# Side-chain swaps in a minibinder against YerC

The target was YerC, an uncharacterized protein from Bacillus subtilis.

Target sequence: MQIDKLRGKELDQLFNSILSLKDLEECYRFFDDLCTINEIQSLAQRLEVARMLREGNTYHKIETETGASTATISRVKRCLNYGNDAYEMALDRVKETETESSSK

The starting design was a 94-residue minibinder: SEEIKKMISLVKKMAANPDVIEALASMSEKDKNKFFNAGYDIATEFFFEVEEAKEELSEEEFEELMALVQDLFSNEMYLASLVDERRAELKAAQ

Modelled complex:
């Protein structure tokens, strides 16, 4: 993983802070304090691109609905094909949580 | 470079040909999406080939090749838009 060269106390502190968040409201508060609005929007856009690509949507539809550049879509596609399976893992877990909540 | 230009030319010819537009618009949604995604995947491969060669290229060569890759994507998206418009017309006529 490319991130391995950045491993250390500071990055561990960041990820452990994220892992400590207890609910969606705490996520909103944490990321609003930590990030610019543009940074939050960029992260959310990349995740939505990954979700749409897994559904078989075309680059054209994804660009139209999300505003992502072809460069962004291409990078997310490569991660889905050759990355660490993190998009799939996260999207599957969120989908399962949403389904269980709706059925209750 | 020459492969990217050839593919751009092919996509432009398809976009200019009403018979090609009609054939693509008449495909199932699934087959249409597979067709366009296959083309986008090829353009994505060119994108990464150029990006991985960045340190072997001059800044001008890199920018020129990336502009070609973007031009390929833009022409593929234009073709997709023409096909989607025709597809909507065909559905409205049913």
């Amino acid at each position: 993983m490319q991130i391995d060269k950045l491993r250390g106390k500071e990055l561990d502190q960041l990820f452990n802070s994220i892992l400590s968040l207890k609910d969606l409201e705490e996520c909103y508060r944490f990321f609003d304090d930590l990030c610019t609005i543009n940074e939050i929007q960029s992260l959310a856009q990349r995740l939505e691109v990954a979700r749409m690509l897994r559904e078989g949507n075309t680059y054209h539809k994804i660009e139209t609905e999300t505003g992502a550049s072809t460069a962004t879509i291409s990078r997310v596609k490569r991660c889905l094909n050759y990355g660490n399976d993190a998009y799939e893992m996260a999207l599957d877990r969120v989908k399962e949580t949403e389904t269980e909540s709706s059925s209750k | 470079s020459e492969e990217i230009k050839k593919m751009i030319s092919l996509v432009k010819k398809m976009a200019a040909n009403p018979d090609v537009i009609e054939a693509l618009a008449s495909m199932s949604e699934k087959d249409k999406n597979k067709f366009f995604n296959a083309g986008y995947d090829i353009a994505t491969e060119f994108f990464f080939e150029v990006e991985e060669a960045k340190e072997e290229l001059s800044e001008e060569e890199f920018e020129e090749l990336m502009a070609l890759v973007q031009d390929l994507f833009s022409n593929e998206m234009y073709l997709a838009s023409l096909v989607d418009e025709r597809r909507a017309e065909l559905k409205a006529a049913q």

The site comprised a target loop, Gly56 to Thr58, and a helical surface extending from Tyr59 and His60 to a basic patch of Arg75, Lys77 and Arg78. Binder helices 3 and 4 lay against it.

All structures were computed, and the effect of each swap was inferred from prediction rather than measured. Each variant was made from, and compared with, the incumbent, meaning the best binder so far.

## 1. Glu51→Gln

Binder Glu51, on helix 3, formed a salt bridge with target Arg75. With glutamine, predicted affinity decreased. The binder could no longer be placed reliably, possibly because the neutral amide gave up the charge pairing.

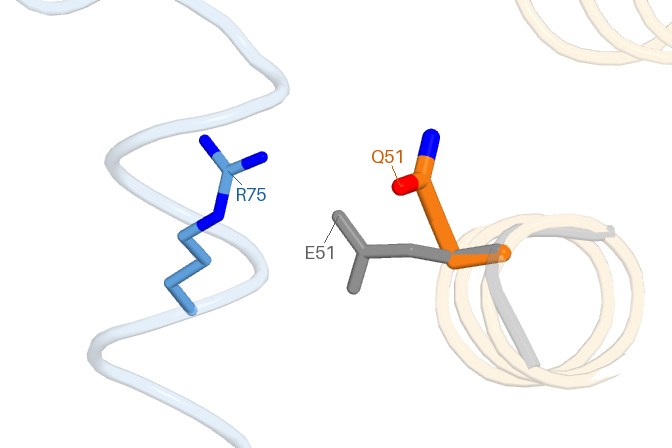
Glu51→Gln beside target Arg75, with the old side chain gray, the new one orange and the target blue. In every panel, a dashed line is a polar contact in that particular model; a bond that most other predictions lack is treated as absent in the text.

## 2. Asn37→Ser and Phe73→Asn

Binder Asn37 hydrogen-bonded to the backbone of target Asn57 and touched Thr58, while binder Phe73, on helix 4, rested against target Tyr59 and Thr70. The calculation disfavored the pair and gave no dependable complex. Shorter reach or lost aromatic packing could have been responsible, but neither swap was tested alone.

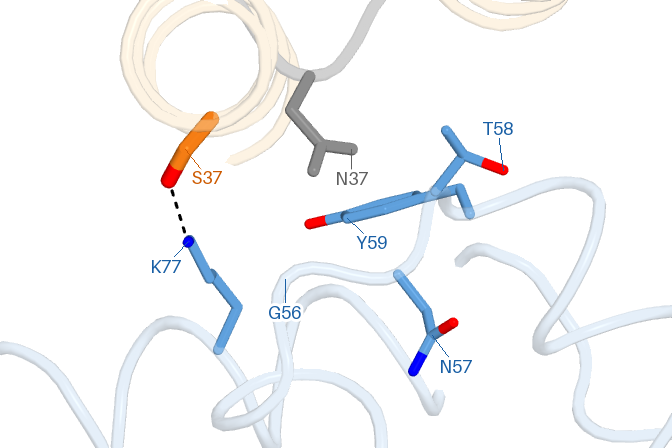
Asn37→Ser with target Gly56, Asn57, Thr58, Tyr59 and Lys77.

## 3. Thr44→Ala and Met77→Lys

On helix 3, Thr44 hydrogen-bonded to target Tyr59 and Ser74. On helix 4, Met77 lay against target Tyr59, His60, Glu63 and Thr70. Together the swaps were predicted to be harmful, and the binding geometry became uncertain. Alanine's lack of a hydroxyl was a plausible cause, although the effects were not separated.

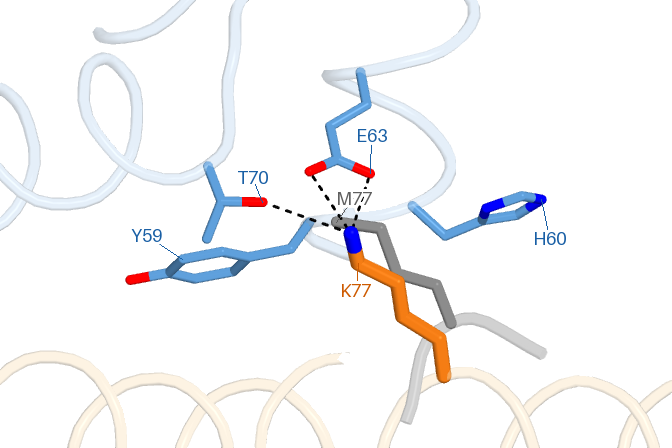
Met77→Lys among target Tyr59, His60, Glu63 and Thr70.

## 4. Phe47→Leu

The ring of Phe47, on binder helix 3, covered target Ala71, Ser74 and Arg75. Leucine lowered predicted affinity, and no trustworthy arrangement emerged. Though still hydrophobic, it probably covered less of this surface.

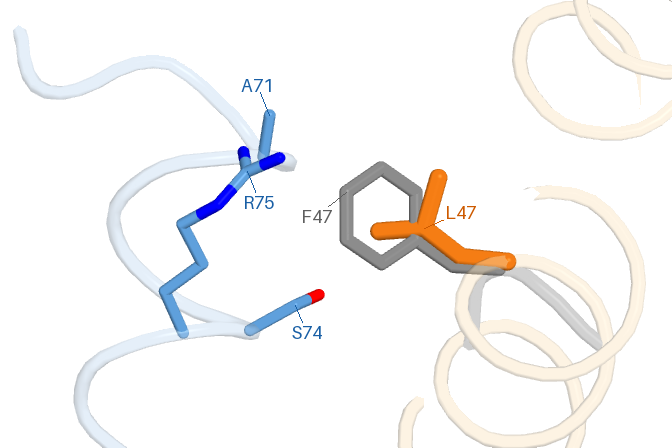
Phe47→Leu against target Ala71, Ser74 and Arg75.

## 5. Phe47→Gln

The same ring over target Ala71, Ser74 and Arg75 was exchanged for a polar amide. This variant was disfavored by the calculation, and its contacts were unresolved. Glutamine presumably made a poor substitute for a broad nonpolar face.

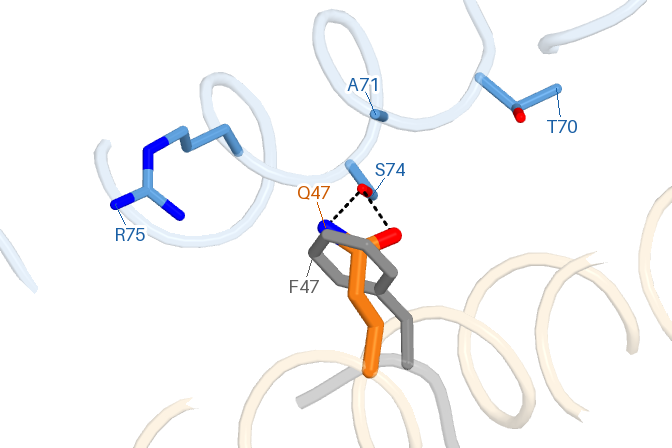
Phe47→Gln near target Thr70, Ala71, Ser74 and Arg75.

## 6. Thr44→Ser and Phe47→Leu

This variant trimmed both binder Thr44, which bonded to target Tyr59 and Ser74, and binder Phe47, which spanned target Ala71, Ser74 and Arg75. Predicted affinity was essentially unchanged, so the starting design remained the incumbent.

Ser44 kept both hydrogen bonds, while Leu47 reached only target Ala71. Binder Asn37 gained a bond to the target Tyr59 backbone, binder Tyr40 and Asp84 engaged target His60, and binder Met77 left target Thr70. Because leucine alone had been disfavored, serine appeared to compensate for it.

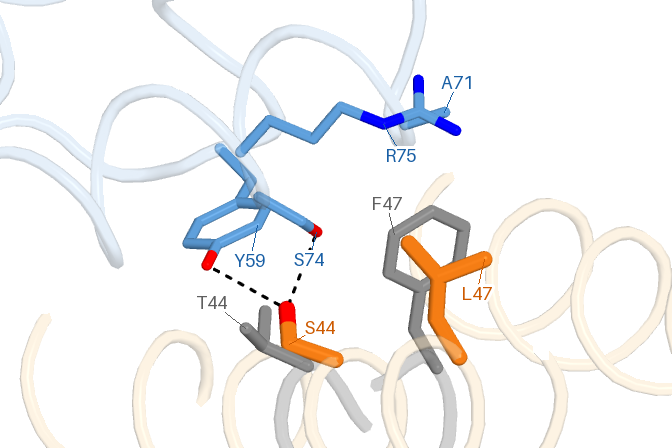
Thr44→Ser and Phe47→Leu with target Tyr59, Ala71, Ser74 and Arg75.

## 7. Ala16→Lys

Ala16, on binder helix 1, had no persistent contact with the target. The swap was predicted to be harmless but was not retained. Lysine found no steady partner either, consistent with its distance from the interface.

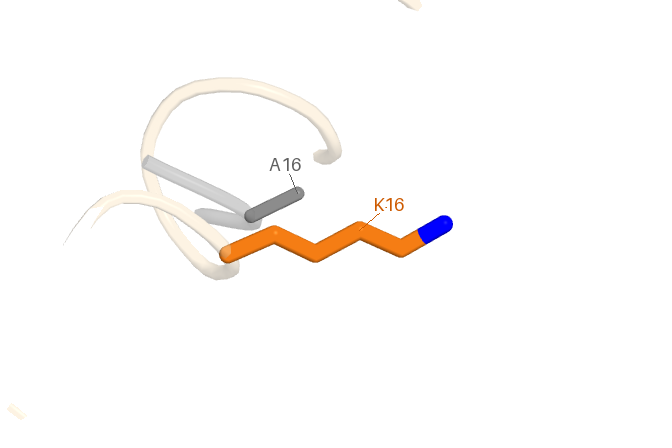
Ala16→Lys, with no target residue close enough to draw.

## 8. Met77→Lys and Ala80→Glu

Binder Met77 touched target Tyr59, His60, Glu63 and Thr70, and binder Ala80, a turn along helix 4, touched the same histidine. Predicted affinity increased, and this variant became the incumbent.

The binder's new Lys77 formed a salt bridge with target Glu63 and a hydrogen bond with Thr70. Its Glu80 hydrogen-bonded to target Thr58, and both side chains met target His60. The added polar pairings probably helped, though neither swap could be credited alone.

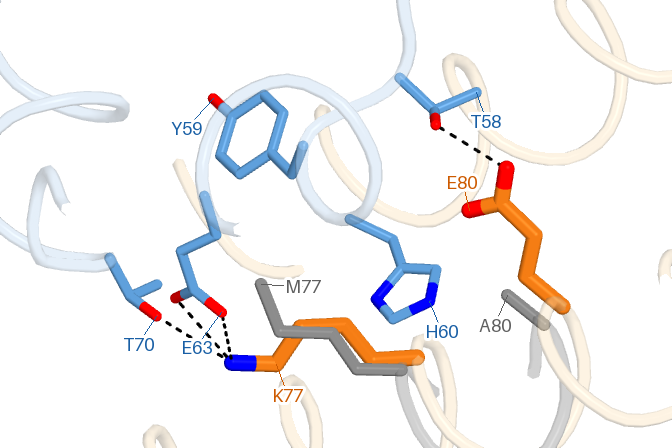
Met77→Lys and Ala80→Glu facing target Thr58, Tyr59, His60, Glu63 and Thr70.

## 9. Phe36→Asn

Phe36, on binder helix 3, only grazed target Thr58. Predicted affinity fell sharply with asparagine, leaving no reliable placement. So marginal a contact did not explain the loss; the ring may instead have supported the binder's own fold.

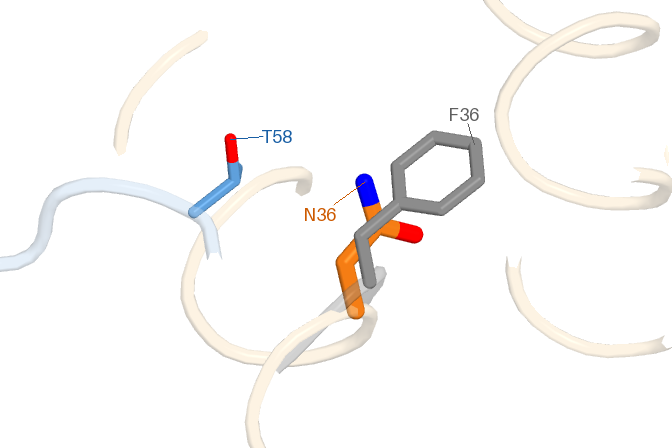
Phe36→Asn near target Thr58.

## 10. Asn33→Tyr

Asn33, on binder helix 3, sat against target Thr58. The calculation strongly disfavored tyrosine and did not settle on a convincing complex. The bulky ring may have been too large to fit beside the target loop.

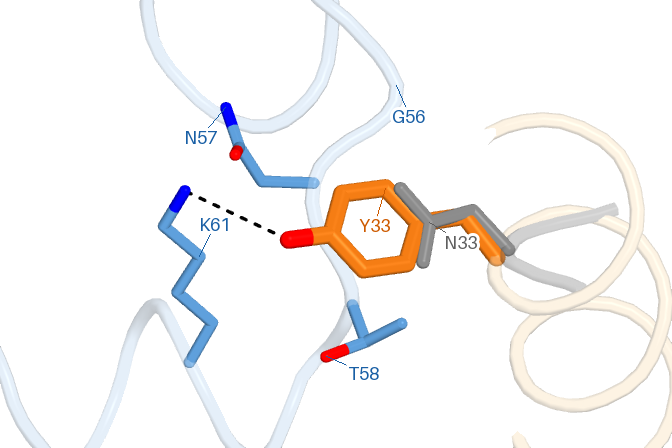
Asn33→Tyr alongside target Gly56, Asn57, Thr58 and Lys61.

## 11. Thr44→Ser

Binder Thr44 hydrogen-bonded to target Tyr59 and Ser74 and also pressed against the latter. Serine was predicted to be helpful and was carried into the new incumbent.

Both hydrogen bonds survived, although binder residues 44 and 47 stopped packing against target Ser74. Binder Asp41 gained a bond to target Tyr59, and binder Asn37 traded a bond to the target backbone at Gly56 for one at Tyr59. Removing the methyl group may have let helix 3 settle better around that tyrosine.

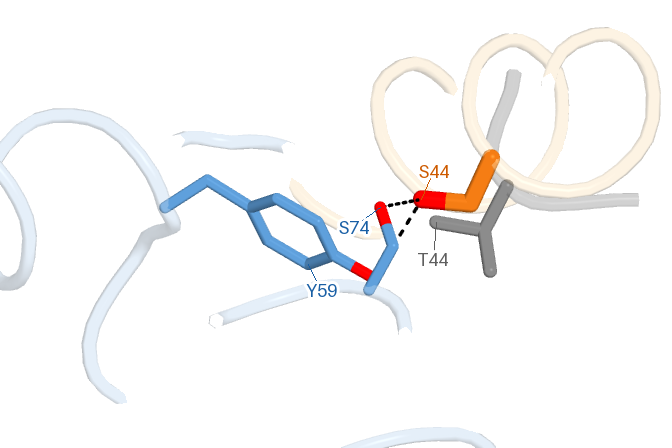
Thr44→Ser with target Tyr59 and Ser74.

## 12. Glu51→Ile

Binder Glu51, still paired with target Arg75, was replaced by a branched hydrophobic residue. A slight decrease in predicted affinity followed. Isoleucine made no lasting target contact, and binder Ser44 lost its bond to target Tyr59. The missing salt bridge was a likely contributor.

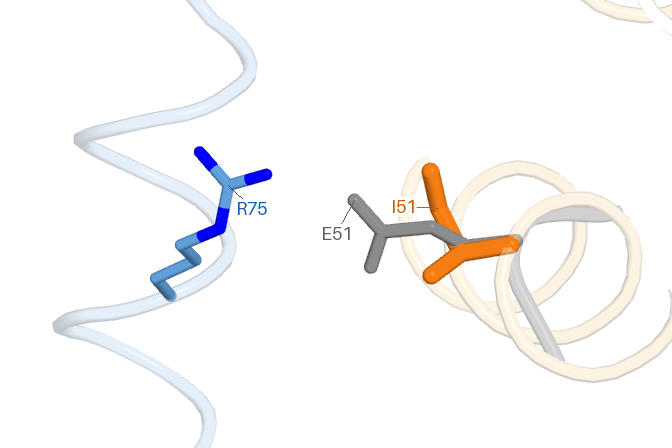
Glu51→Ile opposite target Arg75.

## 13. Lys77→Tyr

Binder Lys77 leaned on target His60 and formed a salt bridge with Glu63. The calculation favored tyrosine, making this variant the incumbent. The ring packed against target Tyr59, His60 and Glu63, while binder Tyr40 lost contact with target Thr58. Aromatic packing apparently outweighed the lost charge pair.

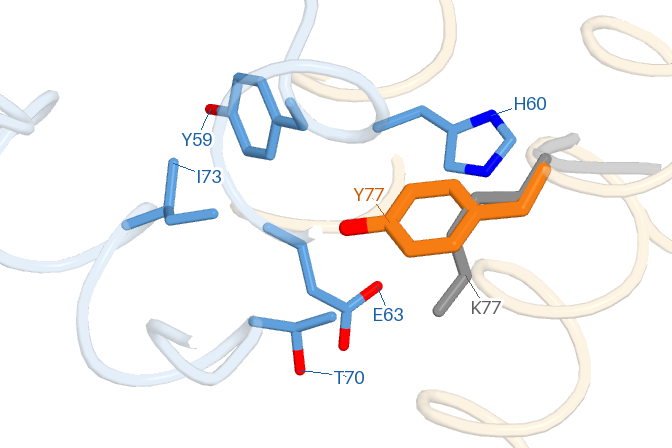
Lys77→Tyr among target Tyr59, His60, Glu63, Thr70 and Ile73.

## 14. Asn33→Ser

Binder Asn33, resting on target Thr58, was shortened to serine. Predicted affinity held about level, and the incumbent stayed. Serine merely brushed target Gly56 and Thr58, and binder Tyr40 regained the latter. The position seemed to tolerate a smaller residue much better than a larger one.

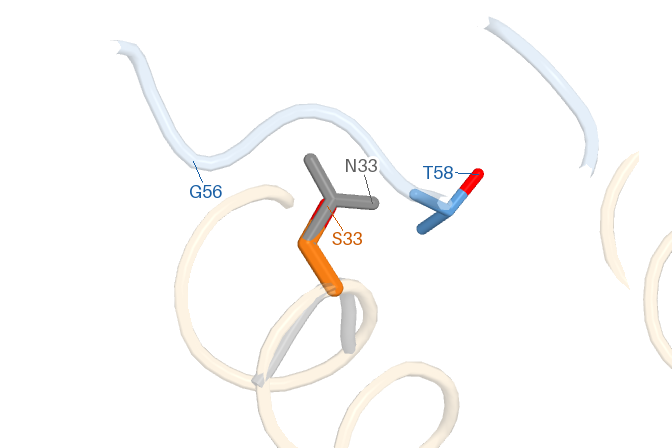
Asn33→Ser beside target Gly56 and Thr58.

## 15. Phe48→Trp and Ala92→Lys

Phe48, on binder helix 3, lay across target Ser74, Arg75 and Arg78, whereas Ala92, on helix 4, had no regular target partner. The combination was slightly disfavored by the calculation.

Tryptophan kept that packing and bonded to the target Ser74 backbone, while the lysine remained unengaged. Binder Tyr40 regained target Thr58, but binder Phe47 lost target Arg75, and binder Ser44 touched target Tyr59 without hydrogen bonding. The larger ring may have disturbed its neighbors, although its effect was not isolated.

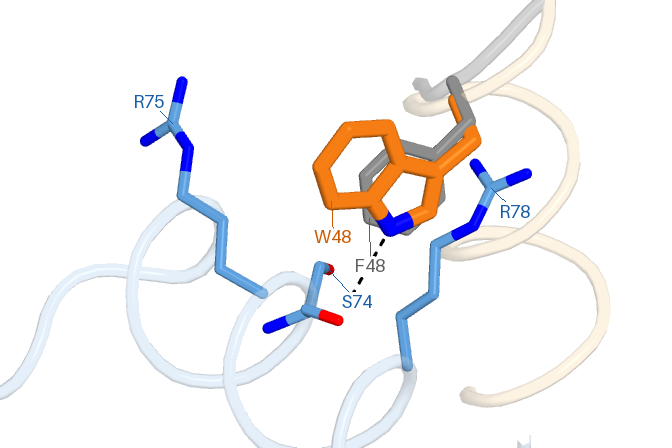
Phe48→Trp over target Ser74, Arg75 and Arg78.

## 16. Glu51→Gln

Binder Glu51, the salt-bridge partner of target Arg75, was again swapped for its amide. Predicted affinity decreased slightly, and the swap was dropped.

Glutamine held no stable target contact. Hydrogen bonds from binder Ser44 to target Tyr59 and from binder Gln70 to target Thr70 disappeared, while binder Tyr40 met target Thr58 and the binder Tyr77 backbone bonded to target His60. The penalty was milder than in variant 1, perhaps because the interface now had more support elsewhere.

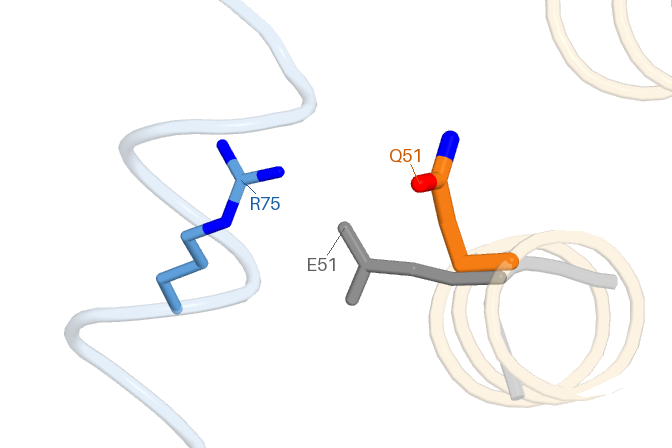
Glu51→Gln next to target Arg75.

## Final design and target preferences

Variant 13 was the best design overall: SEEIKKMISLVKKMAANPDVIEALASMSEKDKNKFFNAGYDIASEFFFEVEEAKEELSEEEFEELMALVQDLFSNEYYLESLVDERRAELKAAQ

It carried Thr44→Ser, Met77→Tyr (by way of lysine) and Ala80→Glu. Its predicted affinity was far above that of the starting design, with moderate confidence in the modelled interface.

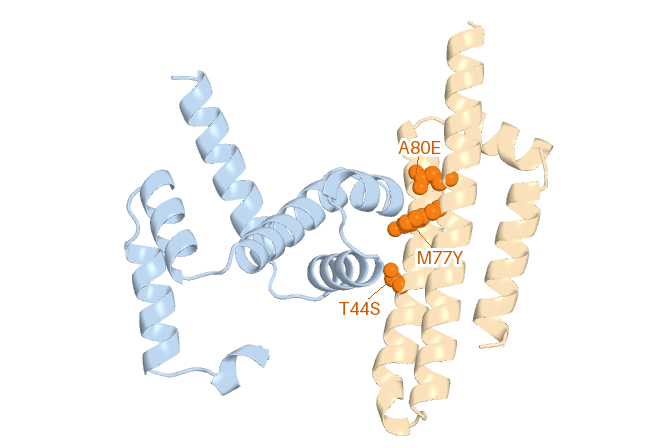
The final complex, with the target pale blue, the binder pale orange and side chains that differ from the start as orange spheres.

On binder helix 3, the predictions favored a small hydroxyl side chain at position 44, bonding to target Tyr59 and Ser74, and phenylalanines at 47 and 48 against the target helix bearing Arg75. Binder Asp41, Glu51 and Glu52 paired with target Lys77, Arg75 and Arg78, respectively. Of these acids only Glu51 was varied, and both neutral replacements were disfavored.

On helix 4, the calculation preferred tyrosine at 77, against target Tyr59, His60 and Glu63. Binder Glu80, Asn37 and Phe73 also made contacts in the best design, but were varied only in paired swaps. The predictions argued most strongly against a bulky ring at binder position 33, where small polar residues sufficed, and against replacing binder Phe36 with a small polar residue, despite its minimal contact with the target.